# Designing an antibody Fv against a CoA-binding domain-containing protein

The target is a CoA-binding domain-containing protein from Gammaproteobacteria: MQRVLIIGASPKPDRYAYKALKMLQEYGHEVSLLAPNWETINGLPVYRNIADVPEPIDTVTLYVNPSRLGAYIDDLLSLKPRRVIFNPGTESDEAATQLVSQDIEALEACTLVLLRTEQFD

The starting Fv, numbered sequentially along its heavy (H:) and light (L:) chains, with target residues left unprefixed: VH: EVQLVQSGAEVKKPGASVKVSCKASGYGYDDLDFYWVRQAPGQGLEWIGEIIDTVGYINFNEKFKSRATLTVDTSTSTAYLELSSLRSEDTAVYYCARKGLPGYWGQGTLVTVSS VL: DIQMTQSPSSLSASVGDRVTITCKASQNVRRYVAWFQQKPGKAPKGLIYSASRLESGVPSRFSGSGSGTDFTLTISSLQPEDFATYYCQQKSYSPYTFGQGTKVEIK

Predicted structure:
């Protein structure tokens, strides 16, 4: 069981972030949600700021546009997760370099594929 | 409870094709992510391939890649394995299994290839 | 392909015995090993995933351990319904190969 933070959470069933929430829970992970909108998704609170997210966090999975990632990077570094997953379309070499410099794993992968192939742990 | 129900046994000649179906049903079953395994008589298990319909991902054991096709029909909640250019060594029970948790398995489909 | 070698090939044990089955991978597969139970004439049933995580509905007498190349399935107190063949499978590198199986017979 990991404690996972989804950045870019969505209640919309056709969004990969929502599918990731459901699939992470299916595999027995504890999920925290961050997004600029929504009070709750699937009965879980949605945080606006990383500082409000219950710690510790083992894995952060990103579902935000790279252009918006700059607003989160300092908070991600302070959160000190073990790993950050860059899902397709969220990749940032600059952010990945900063994470690795602080001994945080930066992984470019599809979270849903990692879960379904049992490679997420 | 989720059930995976597979099509019935098949007898084929060498060189023919077979298409095995795997229909998913049950409350709470909302993905069509599967893998396929076969078991020759008296033998162990052999992984054929997987389909993660949720993201459009398909991966095969290279041994089967040129002859196997995995598809899903979302309207009927049915997965299919098609294997072409059959040989006698393809004689086996073919199983579908859900890739998620809980891991549900079909009952198996015996395919016999004999000249 | 990665070879998965199970030991022993078969064993006989009494109800209540602790049973240990090992699986050795020909190269490092990290923690990506699953264990399955198969009874005669039936489909396999998943027991353990990610080396040590119990699937839902599986009795707590089943446990798994290991990482890298050496993996173990343990049945802490063997029950009559545990008569079956057990398979390990690595899921680290395609093709996701199975071990040859271990047949467990109840005395």
């Amino acid at each position: 069981m990991q404690r996972v933070l989804i950045i870019g959470a969505s209640p919309k069933p056709d969004r990969y972030a929502y599918k990731a929430l459901k699939m992470l829970q299916e595999y027995g992970h504890e999920v925290s949600l961050l997004a600029p909108n929504w009070e709750t998704i699937n009965g879980l609170p949605v945080y606006r700021n990383i500082a409000d997210v219950p710690e510790p966090i083992d894995t952060v999975t990103l579902y935000v546009n790279p252009s918006r990632l700059g607003a989160y990077i300092d908070d991600l570094l302070s959160l000190k997760p073990r790993r950050v997953i860059f899902n397709p379309g969220t990749e940032s070499d600059e952010a990945a370099t900063q994470l690795v410099s602080q001994d945080i794993e930066a992984l470019e992968a599809c979270t849903l594929v990692l879960l379904r192939t049992e490679q997420f742990d | 409870e989720v059930q995976l129900v597979q099509s019935g046994a098949e007898v084929k000649k060498p060189g023919a094709s077979v298409k095995v179906s795997c229909k998913a049903s049950g409350y709470g079953y909302d993905d069509l992510d599967f893998y396929w395994v076969r078991q020759a008589p008296g033998q162990g298990l052999e992984w054929i391939g997987e389909i993660i319909d949720t993201v459009g991902y398909i991966n095969f054991n290279e041994k089967f890649k040129s002859r196997a096709t995995l598809t899903v029909d979302t309207s009927t909640s049915t997965a299919y394995l098609e294997l072409s250019s059959l040989r006698s060594e393809d004689t086996a029970v073919y199983y579908c299994a859900r890739k998620g948790l809980p891991g549900y398995w079909g009952q198996g489909t015996l395919v016999t290839v004999s000249s | 392909d990665i070879q998965m070698t199970q030991s022993p090939s078969s064993l006989s044990a009494s109800v209540g015995d602790r049973v240990t089955i090992t699986c050795k991978a020909s190269q490092n597969v990290r923690r990506y090993v699953a264990w399955f139970q198969q009874k005669p004439g039936k489909a396999p049933k998943g027991l353990i995933y990610s080396a040590s995580r119990l699937e839902s509905g599986v009795p707590s007498r089943f446990s798994g351990s290991g990482s890298g190349t050496d993996f173990t399935l343990t049945i802490s107190s063997l029950q009559p319904e545990d008569f079956a063949t057990y398979y390990c499978q690595q899921k680290s590198y395609s093709p996701y190969t199975f071990g040859q199986g271990t047949k467990v017979e109840i005395k």

All structures and binding outcomes here are computational predictions, not assay results.

## CDR-H3 and its neighbours

Do H:G100->A, L:S50->T and L:Y96->F together strengthen binding?

Prediction: No, binding gets much weaker. The original residues only graze the target: H:G100 near E26, Y27 and R116, L:S50 near E118 and D121, and L:Y96 near T117. The variant cannot be placed reliably, so the cause is unclear, and the starting design remains the running best.

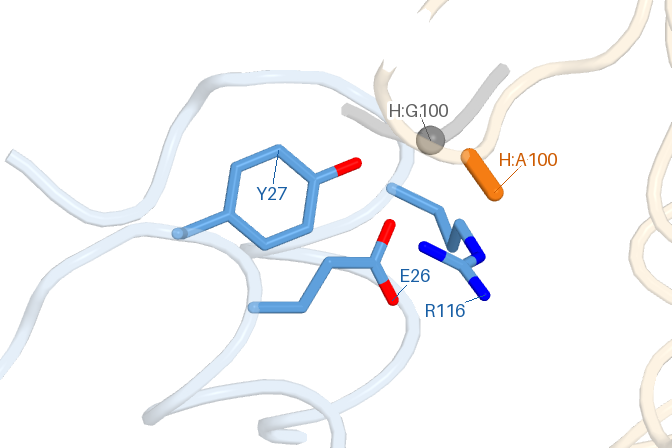
H:G100->A near E26, Y27 and R116, with old side chains in gray, new ones in orange and target residues in blue. Each close-up shows one of several predicted models, with close polar atoms joined by dashes; a bond that most other predictions lack is treated as absent in the text.

Might the H:L101->Y variant be expected to bind more poorly?

Prediction: No; it should bind better. Tyrosine keeps leucine's backbone hydrogen bond to E26 and its packing on Y27, and also reaches E118, packing against it and forming a hydrogen bond. That reach may explain the gain, although L:R53 loses its salt bridge to D121. This becomes the running best.

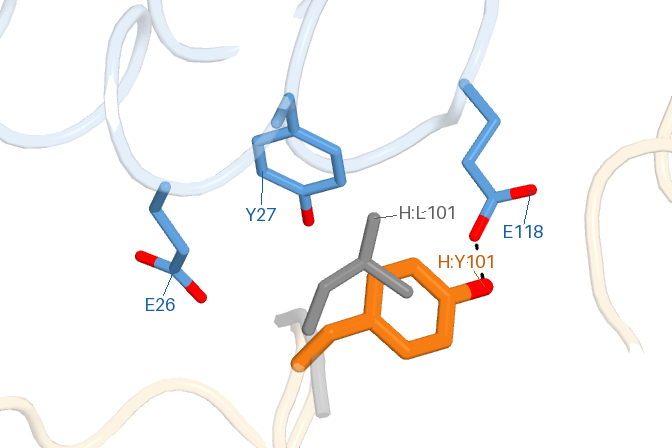
H:L101->Y with E26, Y27 and E118.

Does combining H:I52->V, H:T54->V, H:Y101->L and L:E55->D improve binding, or is it a liability?

Prediction: It improves binding. In CDR-H2, H:V52 still rests against R116, while H:V54 packs on K19, which threonine hardly reached. Restoring H:L101 gives up the E118 contacts, and neither residue at L:55 touches the target steadily. Elsewhere, L:Y49 settles against Y27 and L:R31 against D121. No substitution can be credited alone, and all four carry forward.

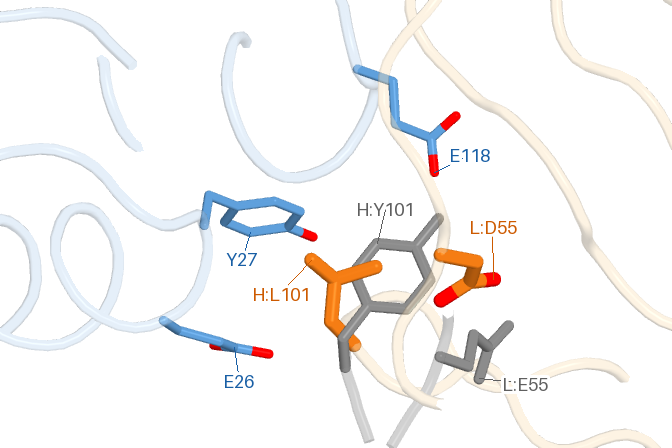
H:Y101->L and L:E55->D with E26, Y27 and E118.

## The hydrophobic patch around L112

What does H:V55->T do to binding?

Prediction: It weakens binding sharply. This CDR-H2 valine lies against Y16, C110 and L112, and with threonine the model finds no dependable pose. The two side chains are similar in shape, so the likely problem is a hydroxyl replacing a methyl on a largely nonpolar surface. Valine stays.

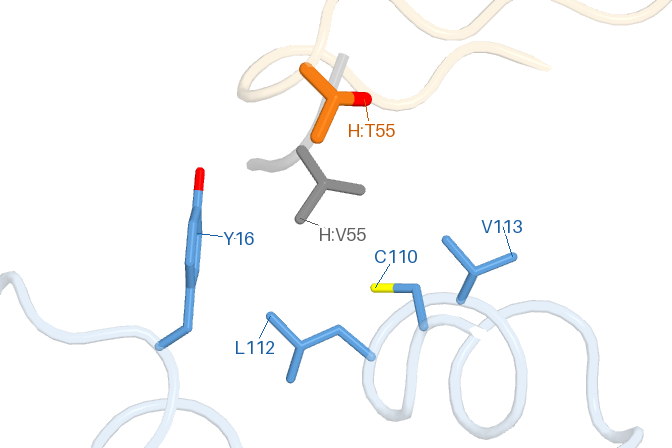
H:V55->T laid onto the earlier design's pose, with Y16, C110, L112 and V113.

## Around R116 and E118

What's the effect of H:K99->R on binding?

Prediction: Negative, and strongly so. The CDR-H3 lysine packs on R116 and hydrogen-bonds to its backbone. Arginine packs on Y27 and E118 instead, with a salt bridge to E118 and a backbone hydrogen bond to R116, while H:L101 loses its bond to E26. The bulkier group may unsettle the loop, but the contacts do not fully explain the drop. Lysine stays.

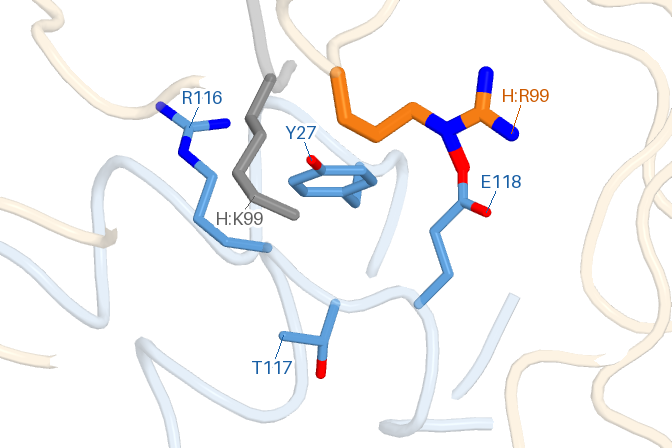
H:K99->R with Y27, R116, T117 and E118.

Up, down, or flat: how does H:G103->K affect binding?

Prediction: Up. Glycine at this CDR-H3 position makes no lasting contact, whereas lysine forms a salt bridge with E118. The gain probably comes from adding a complementary charge without sacrificing an existing contact. H:K103 joins the running best.

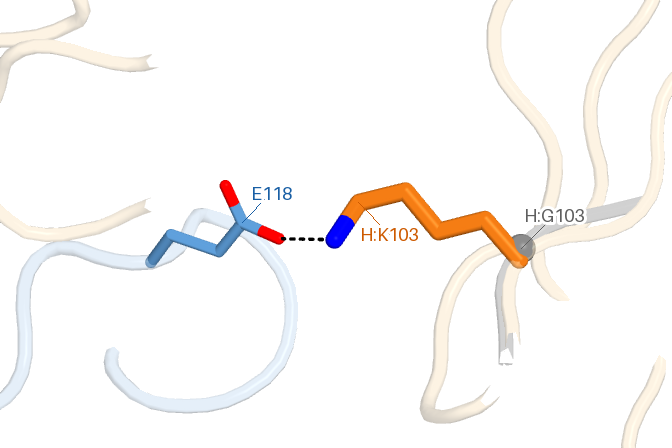
H:G103->K with E118.

Do H:Y57->L, H:L101->V, L:K91->R and L:S92->V together strengthen binding?

Prediction: No, binding gets far weaker. H:L57 still packs on V113, and L:92 still only brushes Q119. In CDR-L3, L:R91 keeps lysine's bonds to E118 and Q119 and adds one to the T117 backbone. However, H:V101 lacks the backbone bond to E26, and L:Y49 leaves Y27. These losses may contribute, but no cause is isolated. The set is dropped.

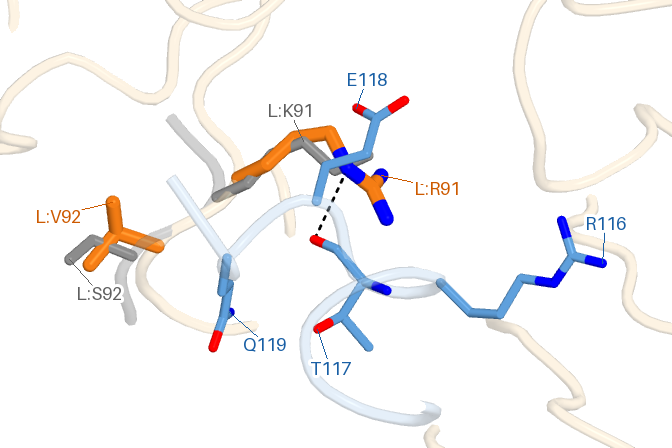
L:K91->R and L:S92->V with R116, T117, E118 and Q119.

Might a variant with H:D33->Q, H:K103->E, L:Y49->N and L:S92->L be expected to bind more poorly?

Prediction: Yes, much poorer binding is expected. No reliable pose emerges. The substitutions remove the charge pairing H:D33 with R116, reverse the one pairing H:K103 with E118, and take away the L:Y49 ring that lies on Y27 and E118. Any of these could be costly, while L:S92 had little contact to lose. None is kept.

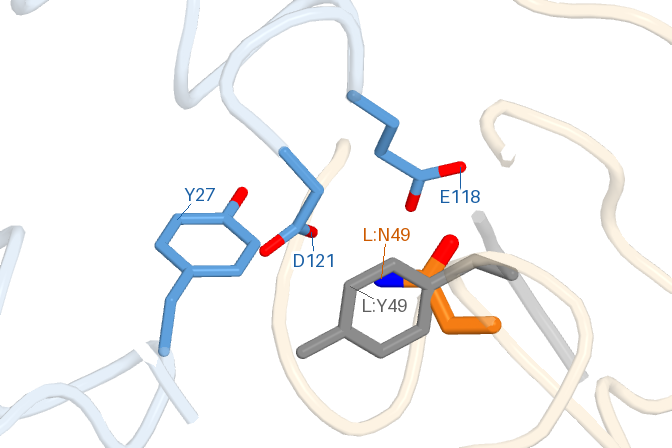
L:Y49->N laid onto the earlier design's pose, with Y27, E118 and D121.

Does L:K91->D improve binding, or is it a liability?

Prediction: It's a severe liability. Lysine packs on E118, forms a salt bridge with it and makes a backbone hydrogen bond to Q119. The aspartate variant has no trustworthy pose, plausibly because a short acidic side chain replaces attraction to E118 with repulsion. Lysine stays.

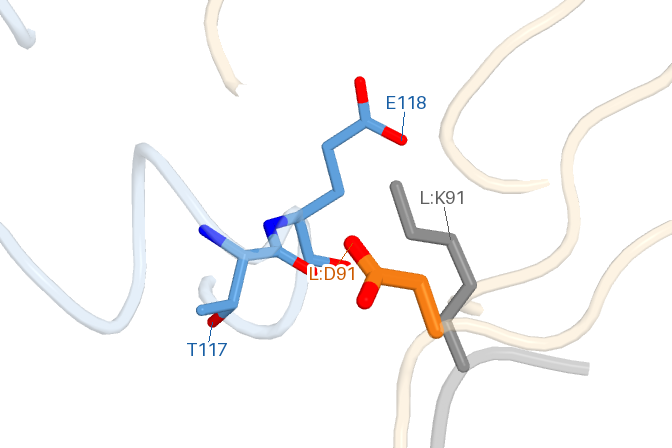
L:K91->D laid onto the earlier design's pose, with T117 and E118.

What do H:D31->N, H:V52->I and H:D53->N together do to binding?

Prediction: They strengthen binding. In CDR-H1, H:D31 pairs with R116 but also sits near the like-charged E26; asparagine gives up both the attraction and the repulsion. The restored H:I52 reaches V113 as well as R116, while H:53 has no steady contact either way. Charge relief or fuller packing may outweigh the losses, which include H:V55's contact with C110. All three enter the running best.

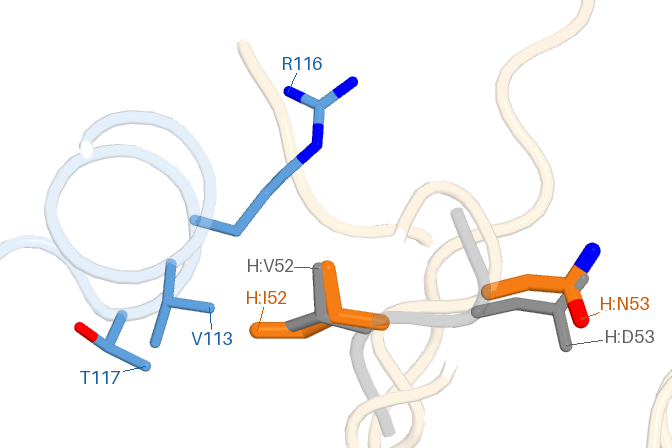
H:V52->I and H:D53->N with V113, R116 and T117.

## The target's C-terminal tail and the E26–Y27 surface

What's the effect of L:Y32->H on binding?

Prediction: Neutral. Like the CDR-L1 tyrosine, histidine packs on Q119 and hydrogen-bonds to the backbone of Q119 and D121, though L:R31 slips off D121. Either polar ring seems to serve, and the running best keeps tyrosine.

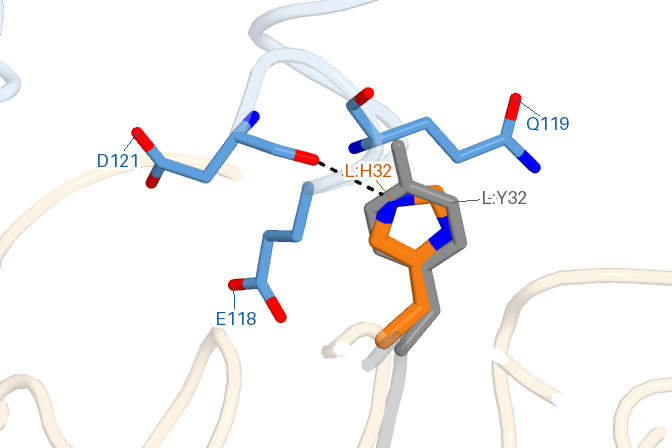
L:Y32->H with E118, Q119 and D121.

Up, down, or flat: how does combining H:Y29->E, H:N31->E, H:Y57->W and H:G100->D affect binding?

Prediction: Down, steeply. H:E29 loses tyrosine's packing on E26, and H:E31 finds no steady partner. H:D100 loses glycine's backbone bond to Y27 and puts a negative charge near E26. H:W57 adds T117 to the V113 contact. Extra acid around E26 is a plausible cause, though untested alone. The variant is set aside.

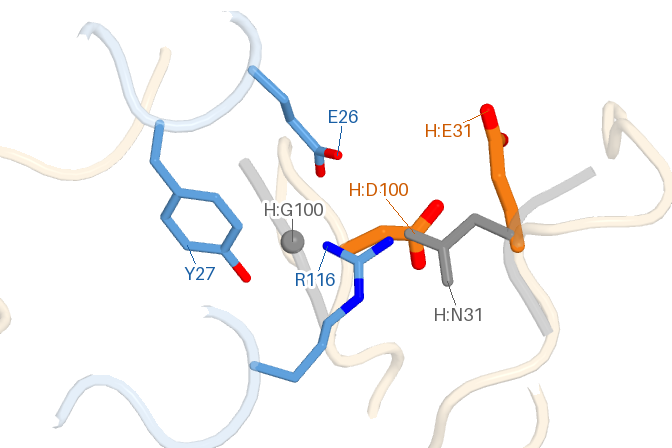
H:G100->D and H:N31->E with E26, Y27 and R116.

Do H:Y29->F, H:K99->V, H:K103->Y and L:R53->Y together strengthen binding?

Prediction: No, binding gets much weaker. The complex cannot be modelled with confidence. Besides altering the ring on E26, the set removes three basic side chains: H:K99 at R116, H:K103 paired with E118 and L:R53 paired with D121. Losing positive charge against this acidic tail probably hurts. The running best is unchanged.

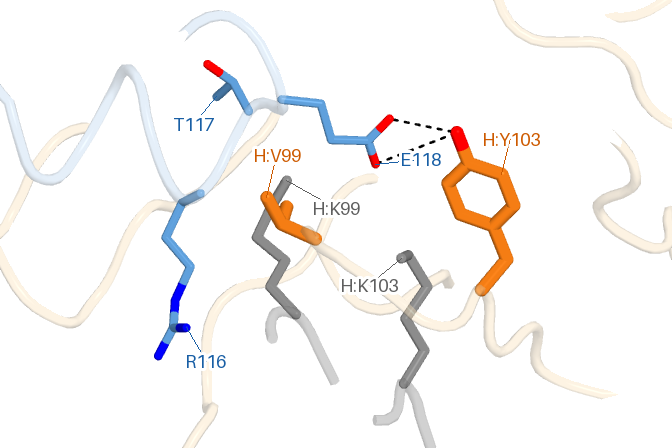
H:K99->V and H:K103->Y with R116, T117 and E118.

Might the L:Y49->L variant be expected to bind more poorly?

Prediction: No; binding should be similar. At this framework position, leucine keeps tyrosine's packing on E118 but misses Y27. H:L101 also loses its backbone bond to E26, which suggests that neither lost contact is essential. With no clear gain, tyrosine stays.

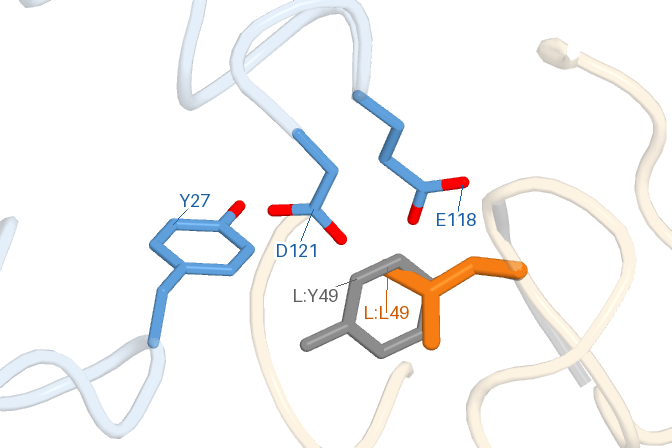
L:Y49->L with Y27, E118 and D121.

Does combining H:Y29->T, L:Y49->D and L:Y96->F improve binding, or is it a liability?

Prediction: It's a major liability. H:T29 loses the packing on E26, and L:F96 lacks the hydroxyl that bonds to Q119. L:D49 trades packing for a like charge beside E118, and the H:K103 salt bridge disappears, as do hydrogen bonds from L:Y32 and L:S50 to the tail. Since leucine is tolerated at L:49, the added charge is a suspect, though the other substitutions may share the blame. None carries forward.

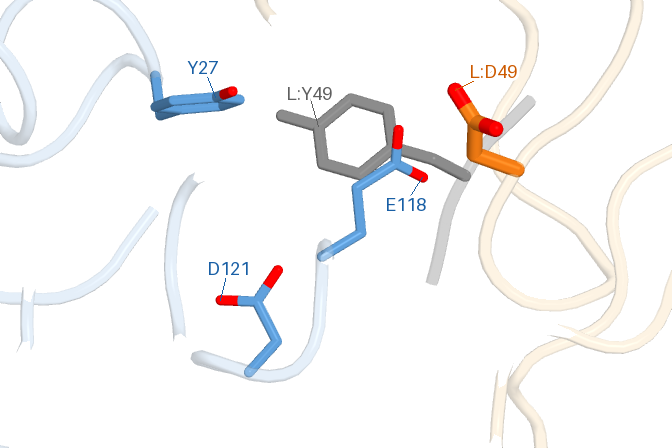
L:Y49->D with Y27, E118 and D121.

What does H:L101->H do to binding?

Prediction: Nothing notable; binding holds steady. Histidine preserves the backbone bond to E26 and the packing on Y27, and its added packing on E26 brings no clear benefit. Leucine remains.

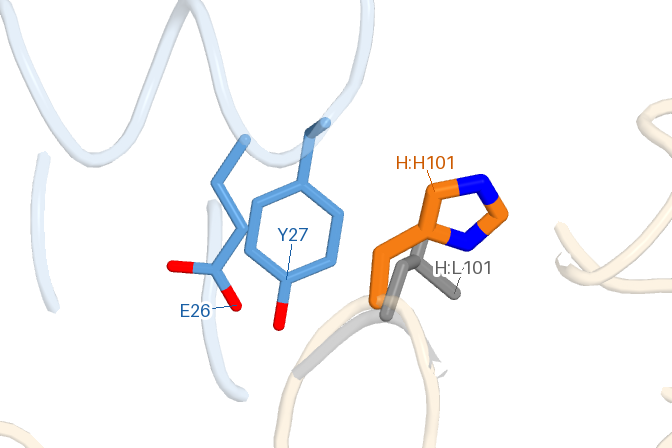
H:L101->H with E26 and Y27.

## The helix carrying V113 and R116

What's the combined effect of H:D33->F, H:I52->Y, H:V54->P and L:K91->P on binding?

Prediction: Negative, by a wide margin. No convincing pose is found. The salt bridges from H:D33 to R116 and L:K91 to E118 are no longer possible. Tyrosine may crowd the space H:I52 fills against V113 and R116, and proline may reshape the loop where H:V54 meets K19 and L112. These effects cannot be separated, and the set is discarded.

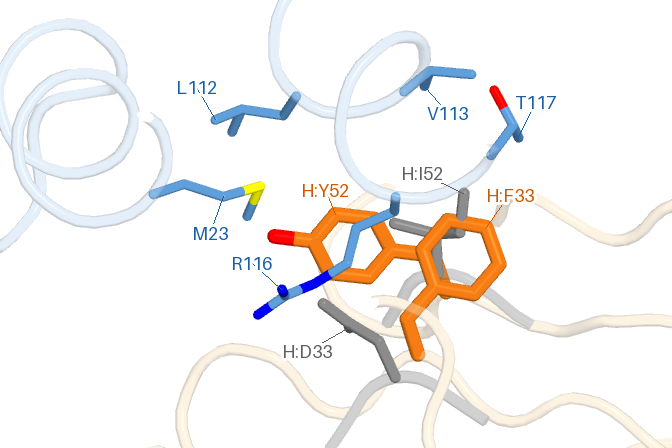
H:D33->F and H:I52->Y laid onto the earlier design's pose, with M23, L112, V113, R116 and T117.

## What this target wants from a binder

The overall best design carries H:D31->N, H:D53->N, H:T54->V, H:G103->K and L:E55->D. It has a confidently modelled interface and is predicted to bind far better than the start: VH: EVQLVQSGAEVKKPGASVKVSCKASGYGYDNLDFYWVRQAPGQGLEWIGEIINVVGYINFNEKFKSRATLTVDTSTSTAYLELSSLRSEDTAVYYCARKGLPKYWGQGTLVTVSS VL: DIQMTQSPSSLSASVGDRVTITCKASQNVRRYVAWFQQKPGKAPKGLIYSASRLDSGVPSRFSGSGSGTDFTLTISSLQPEDFATYYCQQKSYSPYTFGQGTKVEIK

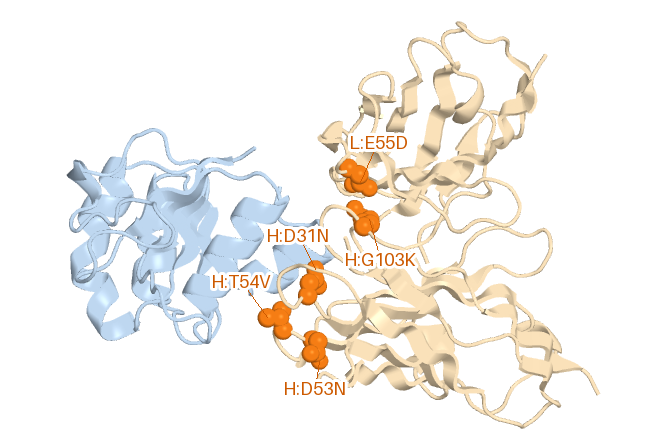
The final complex, with the target in pale blue, the binder in pale orange and side chains that differ from the start as orange spheres.

The predictions favor positive charge facing the acidic tail, with lysines at L:91 and H:103 for E118, each supported by a single substitution. L:R53 pairs with D121, and L:Y32, L:S50 and L:Y96 add hydrogen bonds along the tail. R116 is held by acidic H:D33 and by H:K99, where arginine is a poor replacement.

Across Y16, K19, L112 and V113, the favored designs use nonpolar packing from H:I52, H:V54, H:V55 and H:Y57. At the E26–Y27 surface they keep H:Y29, H:G100 and a sizeable side chain at H:101, where leucine, tyrosine and histidine all fit. L:32 also accepts histidine, and L:49 leucine.

The predictions argue against threonine at H:55 and aspartate at L:91. Less certainly, since the evidence comes from combined substitutions, they also discourage new acids close to E26 or at L:49, and the removal of salt bridges made by H:D33, H:K103 and L:R53.